# Designing a minibinder for a Verrucomicrobiota sulfotransferase domain

The surface this binder covers is made mostly of loops, with a short stretch of helix alongside. It is rich in arginines, whose side chains offer both a positive charge and a long stem to pack against. It belongs to a sulfotransferase domain-containing protein from a Verrucomicrobiota bacterium.

Target sequence: MLTVWSVDSNDIKTQARSDLLGRRKVERVDFIVAGVQKAGTTAIHDFLAQHPHIALLRDQALHFFDKEENFGSSRTGLCEPDYRILHGNFDPGWRWRVAGEVTADYLYYPRTLERIADYNAKMKLIISLRNPVERAFSQWNMRREKDQEPLEFIDALKRDQEIGIWQGPRGNAYLARSLYAPQLEKVFKLFPREQVFIIKYEDLRADPFALLNCMFDFVGVRRKSGLKNKQRNVGSYSRKLTSAEREYASGIFDEDITKIEALLNWDCSDWRFKSPVSARP

Starting binder, 71 residues: MVKKLIERAKERMSPEDREKFEAVLEKYDSEGLDFSWPQLVGVAGYDSAERIEDILDEVQAELLAEEAAAR

Structure prediction before any mutation:
Amino acid sequence: MLTVWSVDSNDIKTQARSDLLGRRKVERVDFIVAGVQKAGTTAIHDFLAQHPHIALLRDQALHFFDKEENFGSSRTGLCEPDYRILHGNFDPGWRWRVAGEVTADYLYYPRTLERIADYNAKMKLIISLRNPVERAFSQWNMRREKDQEPLEFIDALKRDQEIGIWQGPRGNAYLARSLYAPQLEKVFKLFPREQVFIIKYEDLRADPFALLNCMFDFVGVRRKSGLKNKQRNVGSYSRKLTSAEREYASGIFDEDITKIEALLNWDCSDWRFKSPVSARP
Amino acid sequence: MVKKLIERAKERMSPEDREKFEAVLEKYDSEGLDFSWPQLVGVAGYDSAERIEDILDEVQAELLAEEAAAR
């Protein structure tokens, strides 16, 4: 009885219903595409959803781990997580081998990574990093389309600087979300390197299929050919970044990019500003 | 349905692949096909694991189609 999976009086009906077709329920999530926002996580979702042996969460962005109400008030200490909220969002199936979910905000919000580690110490994380200026600009465009950002791009970045980047999730947080080094340092404190798969978004754009098979190896399913590359052009961009905007914003991120190059042993020169007059191939 | 899936799939497998499939089911006590891909490859080898999964996928699709038609 005490080793039972926290079953209550409703579980007799649930188990009977889930046993009718012999389908297996998801009782532990094996991987999360945890970030970053505006770095191709929707495209990764669309590719992963085509694999017949991945149980992928029906709805993107469940936000289970970053919602405080799922983890109770720390003042009372009475609410424990109800993982049935997370697990109930998966369809039972016969043939899935791994279960996963995509919530691009998890890396950014506080306490989220600790909650994920507490839930599953063997959790595998997939993280996509994009040119931080391009990521911030993409977020700015998304907020403009939703009438959630009245400022022009550079003024919005200056507002973030004035508010204080490190005050937690305040405003739209264009800068804090694009400062990757502290986010990854926390990931590596909580998760072994072999449980973390980090993608350079520009590589995913250039050759998605090689990276997809590496992702399948990482999460533990067979490789698969014939996947469809859905174009995720956000035709809502009203304009391009100007050279002046690129120069200003790139300066903000140069130190962070240097830290990322060291952390990951990457060449991120394509993320840095190059004056059009002095630029070389 | 899982039992029917397993039995129909075994009928389509070569004797070699069937023996390996049965071995993975036994080694991991897998009555519900809940073995991992690395576990299947580790027991069957890559080529046999690929064929076994292909057959399982085919039979599953057939059983789902039969279920939909029968209602």

All structures and binding outcomes here are computed, and none has been measured. Each candidate carries edits to the parent, the best binder so far, and is compared with it.

## 1. S36N+E53D

Does S36N+E53D reduce predicted binding? Yes, sharply. The binder's Ser36 only grazes the target's Arg97, but Glu53, on helix 4, forms salt bridges with the target's Arg95 and Arg97 and packs against His53 and Arg222. The candidate has no reliable pose. Aspartate's shorter reach may matter, though the edits cannot be separated, and both are dropped.

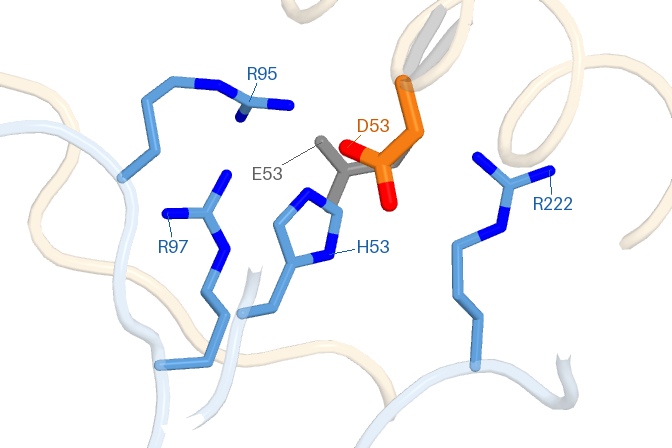
E53D overlaid on the parent's pose near His53, Arg95, Arg97 and Arg222, with the old side chain gray, the new one orange and target residues blue. Each close-up shows one of several predicted models, with close polar atoms joined by dashes; the text counts only contacts that most of the models share.

## 2. D57E

Would D57E make the predicted binding worse or better? Much worse. The binder's Asp57, a turn further along helix 4, hydrogen-bonds to the target's His53 and pairs with its Arg95. Glutamate keeps the charge but adds a carbon, and no dependable complex emerges. This suggests that length matters here as well as charge. Asp57 stays.

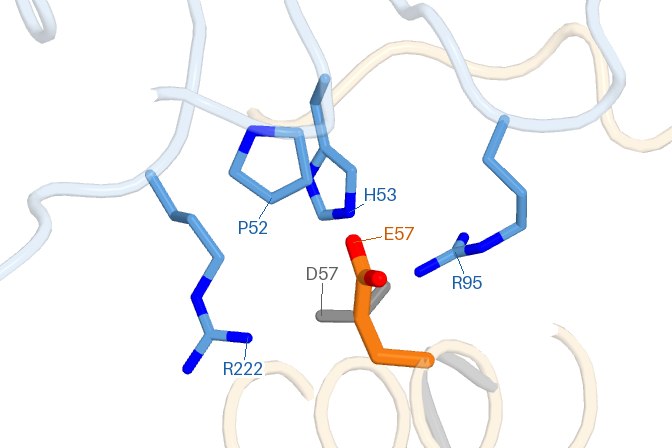
D57E overlaid on the parent's pose, with the target's Pro52, His53, Arg95 and Arg222.

## 3. W37F

Is the W37F candidate predicted to bind more strongly or more weakly than the parent? Far more weakly. Trp37, on the binder's helix 3, lies against the target's Gly220, Val221 and Arg222. With phenylalanine the placement becomes uncertain, perhaps because the smaller ring covers too little of this loop. Trp37 is kept.

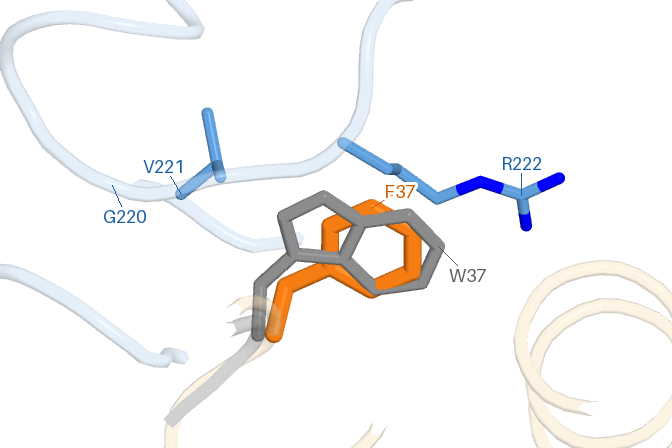
W37F overlaid on the parent's pose, with the target's Gly220, Val221 and Arg222.

## 4. V2Y

Does V2Y reduce predicted binding? No, it increases it. Val2, on the binder's helix 1, packs against the target's Gly22 and Trp94. Tyrosine keeps the Trp94 contact and adds a hydrogen bond to the backbone of the target's Arg95, which plausibly explains the gain. The pose shifts, bringing the binder's Leu33 onto Arg95 and taking its Met1 off Trp94. This candidate becomes the parent.

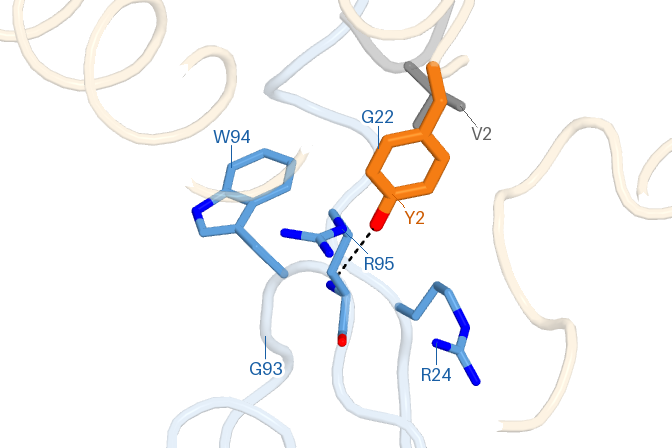
V2Y with the old binder overlaid on the new pose, near the target's Gly22, Trp94 and Arg95.

## 5. R8L+E53I+L56I

Would R8L+E53I+L56I make the predicted binding worse or better? Worse. Binder position 8 makes no lasting contact either way. Ile53 still packs against the target's Arg222 but cannot form glutamate's salt bridges with Arg95 and Arg97, and Ile56 loses leucine's contact with Arg95. The pose moves, and the binder's Tyr2 stops packing against Trp94. The lost charge is a likely but unproven cause, and the parent stands.

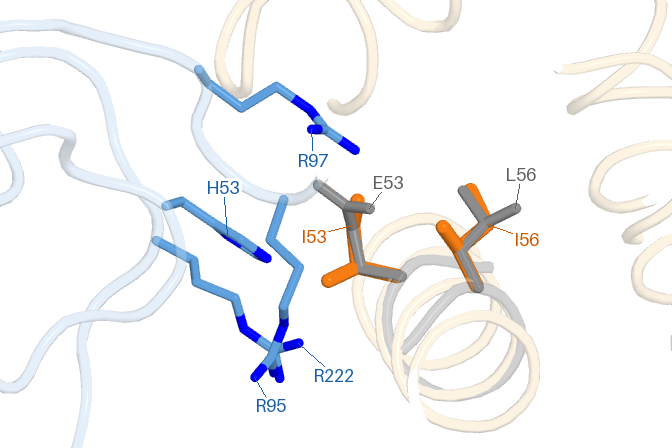
E53I+L56I beside the target's His53, Arg95, Arg97 and Arg222.

## 6. L5M+E31P+Q60E

Is L5M+E31P+Q60E predicted to be a stronger binder than the parent, or a weaker one? A stronger one. On helix 1, Leu5 just brushes the target's Arg95, whereas flexible Met5 packs against both Trp94 and Arg95. In a binder loop, Pro31 settles against the target's Arg17, Ser18 and Leu21, where glutamate had no stable contact. On helix 4, Glu60 turns glutamine's hydrogen bond with Arg95 into a salt bridge.

The pose shifts too: the binder's Met1 returns to Trp94, Tyr2 hydrogen-bonds to that residue's backbone, and Lys3 pairs with the target's Asp19. No single edit can take the credit, and all three carry forward.

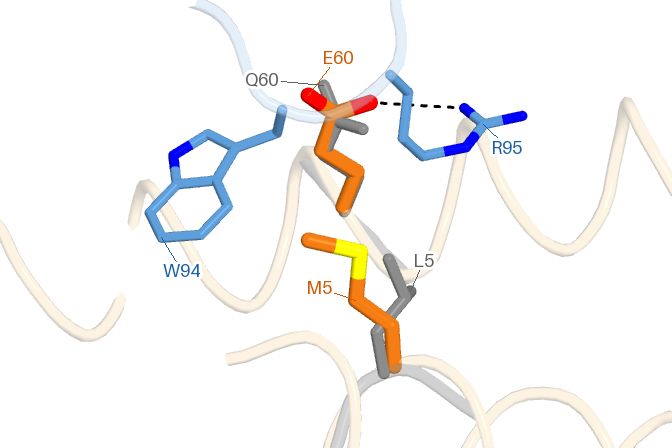
Q60E+L5M with the old binder overlaid on the new pose, near the target's Trp94 and Arg95.

## 7. M1L+F35W

Does M1L+F35W reduce predicted binding? Yes, greatly. The binder's Met1 rests on the target's Trp94, while Phe35, in a loop, packs against the target's Arg97 and makes a backbone hydrogen bond with it. The candidate finds no convincing pose. A bulkier ring might disturb that loop, but leucine could also be responsible. Neither edit is kept.

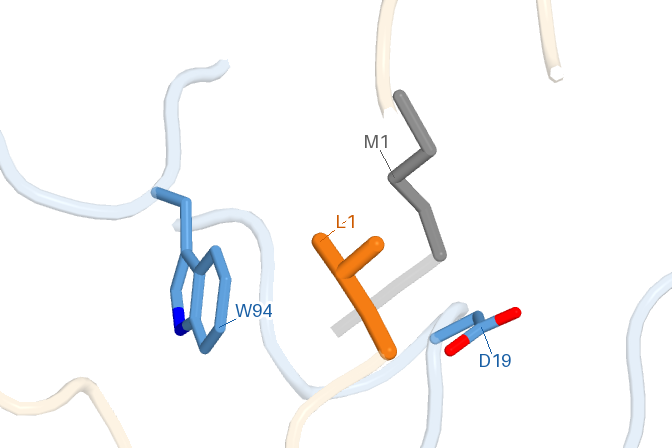
M1L beside the target's Asp19 and Trp94.

## 8. E53D

Would E53D alone make the predicted binding worse or better? Much worse. Asp53 keeps glutamate's salt bridges with the target's Arg95 and Arg97, so its own contacts do not explain the drop. Elsewhere, the binder's Leu33 loses its backbone hydrogen bond to Arg97, and Glu50 and Asp57 lose their salt bridges with the target's Arg222. In this parent, the shorter side chain may unsettle its neighbors. Glu53 stays.

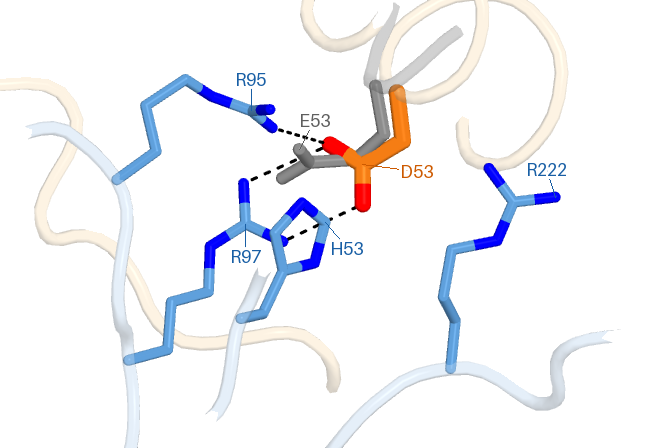
E53D among the target's His53, Arg95, Arg97 and Arg222.

## 9. D34N+E53T

Which better describes D34N+E53T in the predictions, a stronger binder or a weaker one? A far weaker one, with no trustworthy pose. The edits neutralize two binder acids: Asp34, which lies against the target's Arg24, and Glu53, which bridges its Arg95 and Arg97. Losing negative charge opposite so many arginines is probably costly, though each edit's share is unknown. Both are discarded.

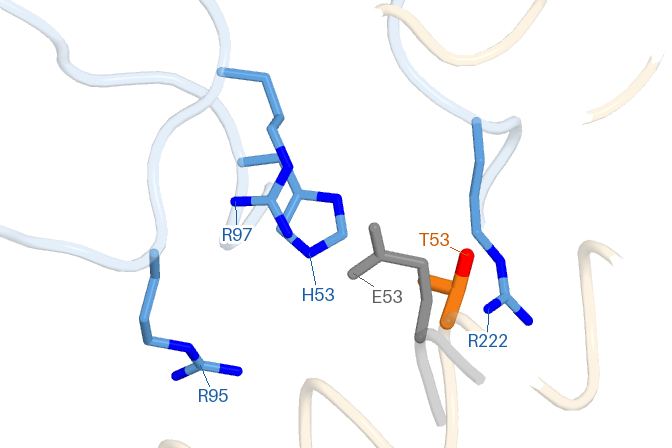
E53T beside the target's His53, Arg95, Arg97 and Arg222.

## 10. P38N

Does P38N reduce predicted binding? No, it holds about level. Pro38, on the binder's helix 3, touches the target's Gly220, and asparagine gives up that contact. The binder's Lys3 and Pro31 gain contacts with the target's Ser18, while Lys3 and Asp57 lose salt bridges with Asp19 and Arg222, respectively. The proline's contact appears dispensable, but with no clear gain the parent remains.

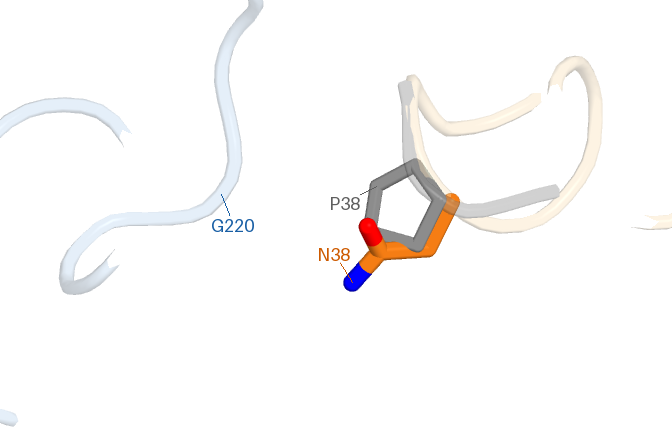
P38N beside the target's Gly220.

## 11. Y2Q+M5I+L64D

Would Y2Q+M5I+L64D make the predicted binding worse or better? Much worse. Gln2 lies against the target's Arg24, giving up tyrosine's packing with Leu21 and Trp94 and its hydrogen bond. Ile5 keeps methionine's contact with Trp94 but not with Arg95. Asp64, replacing a loosely contacting leucine on helix 4, gains a salt bridge with the target's Arg23 as the pose shifts. That bridge apparently cannot offset the combined losses, and the edits are dropped.

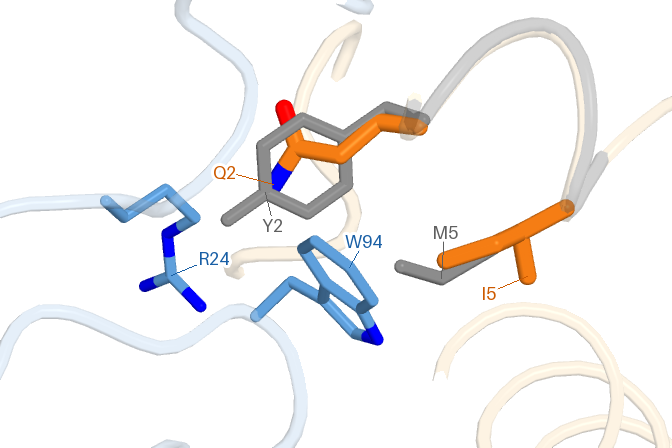
Y2Q+M5I with the old binder overlaid on the new pose, near the target's Arg24 and Trp94.

## 12. L56Y+D57F

Is L56Y+D57F predicted to bind more strongly or more weakly than the parent? Far more weakly. The binder's Leu56 packs against the target's Arg95, and Asp57 engages its His53, Arg95 and Arg222. With two aromatic rings here, no reliable complex forms. They remove a charge and may crowd a polar site, so either effect could contribute. The parent is unchanged.

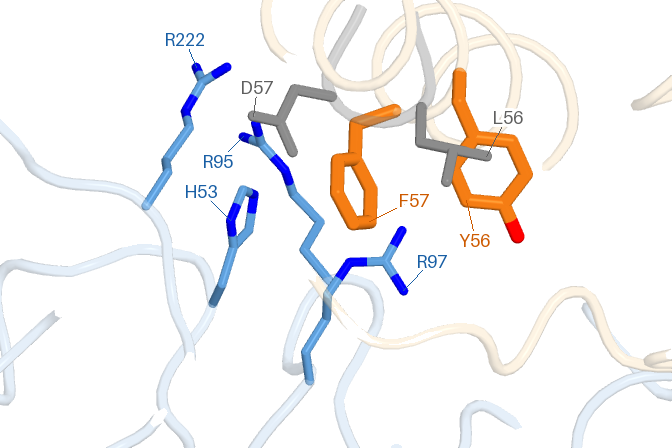
D57F+L56Y beside the target's His53, Arg95, Arg97 and Arg222.

## 13. F35W+E50H+E53A

Does F35W+E50H+E53A reduce predicted binding? Yes, severely, leaving the pose unresolved. The edits enlarge the binder's ring against the target's Arg97 and remove the acids that pair with its Arg222 (Glu50) and with Arg95 and Arg97 (Glu53). Alanine can replace neither the reach nor the charge of Glu53, though the cause is not isolated. None carries forward.

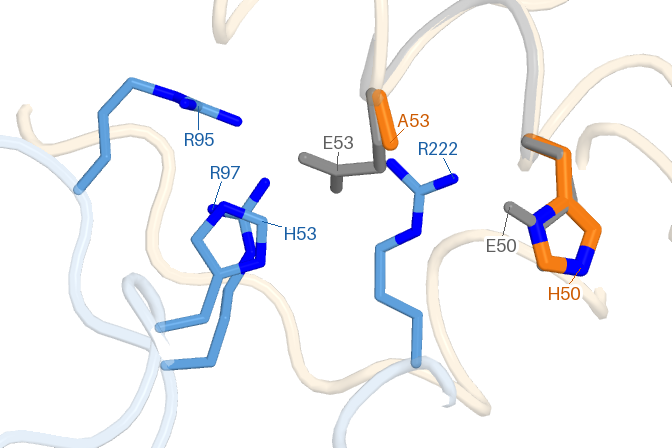
E53A+E50H overlaid on the parent's pose, with the target's His53, Arg95, Arg97 and Arg222.

## 14. D34E+E50N

Would D34E+E50N make the predicted binding worse or better? Better. In the binder's loop, Glu34 only skims the target's Leu21 and Arg24, whereas aspartate packed against Arg24. On helix 4, Asn50 trades a salt bridge with the target's Arg222 for hydrogen bonds, including one involving backbone. The binder's Leu33 also regains contact with Arg95. A well-placed neutral amide may suit Arg222, but the gain belongs to the pair of edits. This candidate becomes the parent.

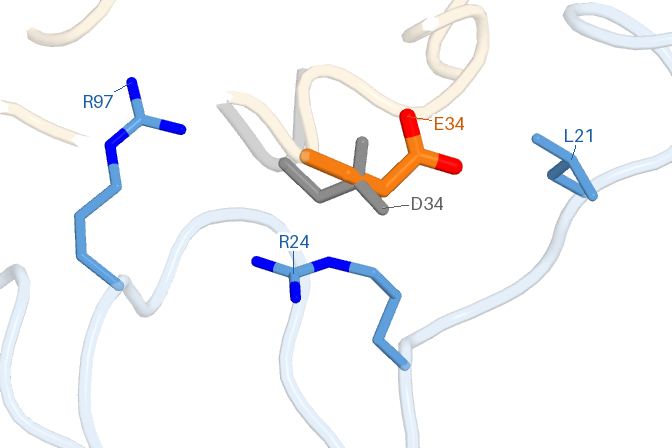
D34E beside the target's Leu21, Arg24 and Arg97.

## 15. E53D

Is E53D now predicted to be a stronger binder than the parent, or a weaker one? Neither; it is about equivalent. Asp53 keeps both salt bridges and also touches the target's His53. The binder's Leu33 again loses its backbone hydrogen bond to Arg97, but unlike in candidate 8, no contacts with the target's Arg222 are lost. The parent's D34E+E50N evidently makes the shorter acid tolerable, perhaps because Asn50 holds Arg222. Glu53 is retained.

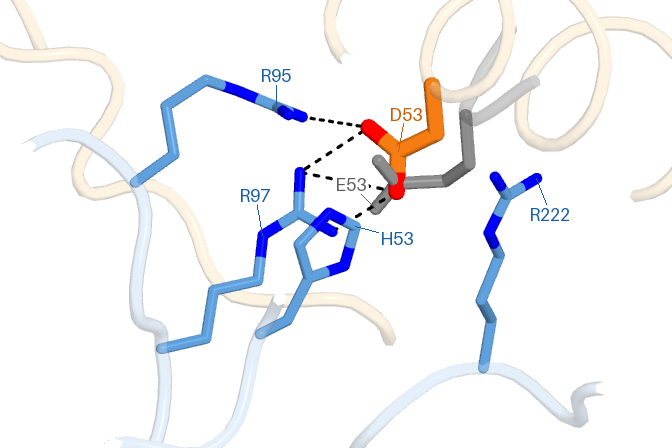
E53D with the target's His53, Arg95, Arg97 and Arg222.

## 16. N50M+E53H+E67S

Does N50M+E53H+E67S reduce predicted binding? Yes, drastically, and no credible pose remains. All three edits lie on the binder's helix 4. Methionine lacks the amide that Asn50 offers the target's Arg222, histidine lacks the charge Glu53 offers Arg95 and Arg97, and serine cannot reproduce Glu67's salt bridge with Arg23. The losses may compound, and the parent stays.

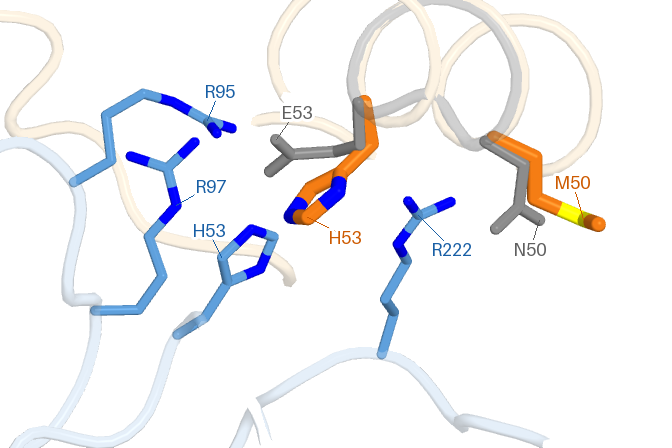
E53H+N50M overlaid on the parent's pose, with the target's His53, Arg95, Arg97 and Arg222.

## 17. N50E+E60D

Would N50E+E60D make the predicted binding worse or better? Worse. Glu50 restores a salt bridge with the target's Arg222 at the expense of asparagine's hydrogen bonds. Asp60 still touches the target's Arg95 but no longer pairs with it, presumably for lack of reach, and the binder's Met5 and Leu33 also leave Arg95. Either edit could be responsible, and neither is kept.

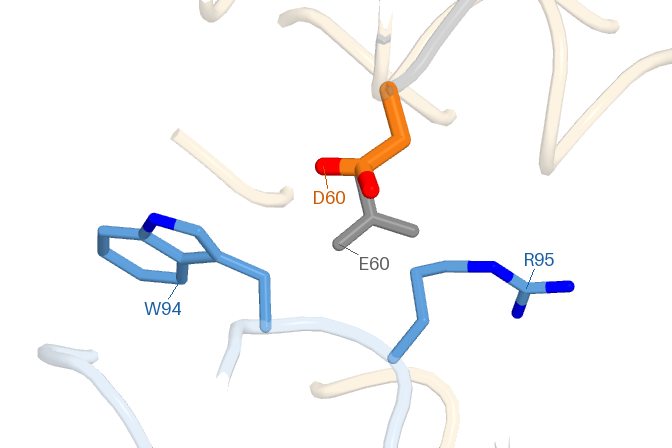
E60D beside the target's Trp94 and Arg95.

## What this target wants

The best design is candidate 14, which carries V2Y+L5M+E31P+D34E+E50N+Q60E. It has a confidently modelled interface and is predicted to bind far better than the starting design.

Its sequence: MYKKMIERAKERMSPEDREKFEAVLEKYDSPGLEFSWPQLVGVAGYDSANRIEDILDEVEAELLAEEAAAR

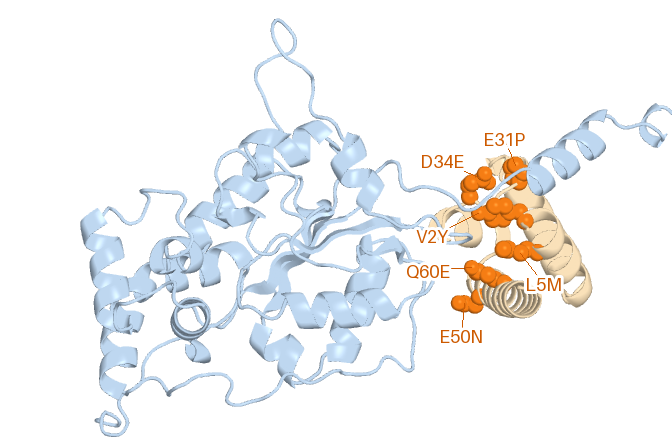
The whole final complex, with the target pale blue, the binder pale orange and side chains that differ from the start as orange spheres.

The predictions favor acids on the binder's helix 4 facing the target's Arg95, Arg97 and Arg222: glutamate at 53, aspartate at 57 and glutamate at 60. Position 50 does well with a neutral asparagine that hydrogen-bonds to Arg222. The binder's Asp54 and Glu67 add salt bridges with Arg222 and Arg23, though neither is tested alone.

Around these charges, they favor broad packing surfaces. The binder's Tyr2 and Met5 cover the target's Trp94, Trp37 covers Gly220 through Arg222, and Pro31 sits against Arg17, Ser18 and Leu21. The loop holding the binder's Leu33 and Phe35 supplies backbone hydrogen bonds to Arg97.

They disfavor shrinking the binder's Trp37 or lengthening Asp57. Every candidate that removes the acid at 53 or puts tryptophan at 35 also fares worse, although always alongside other edits. Even a swap that preserves charge needs checking in context, since aspartate at 53 is tolerated in one parent and very costly in another.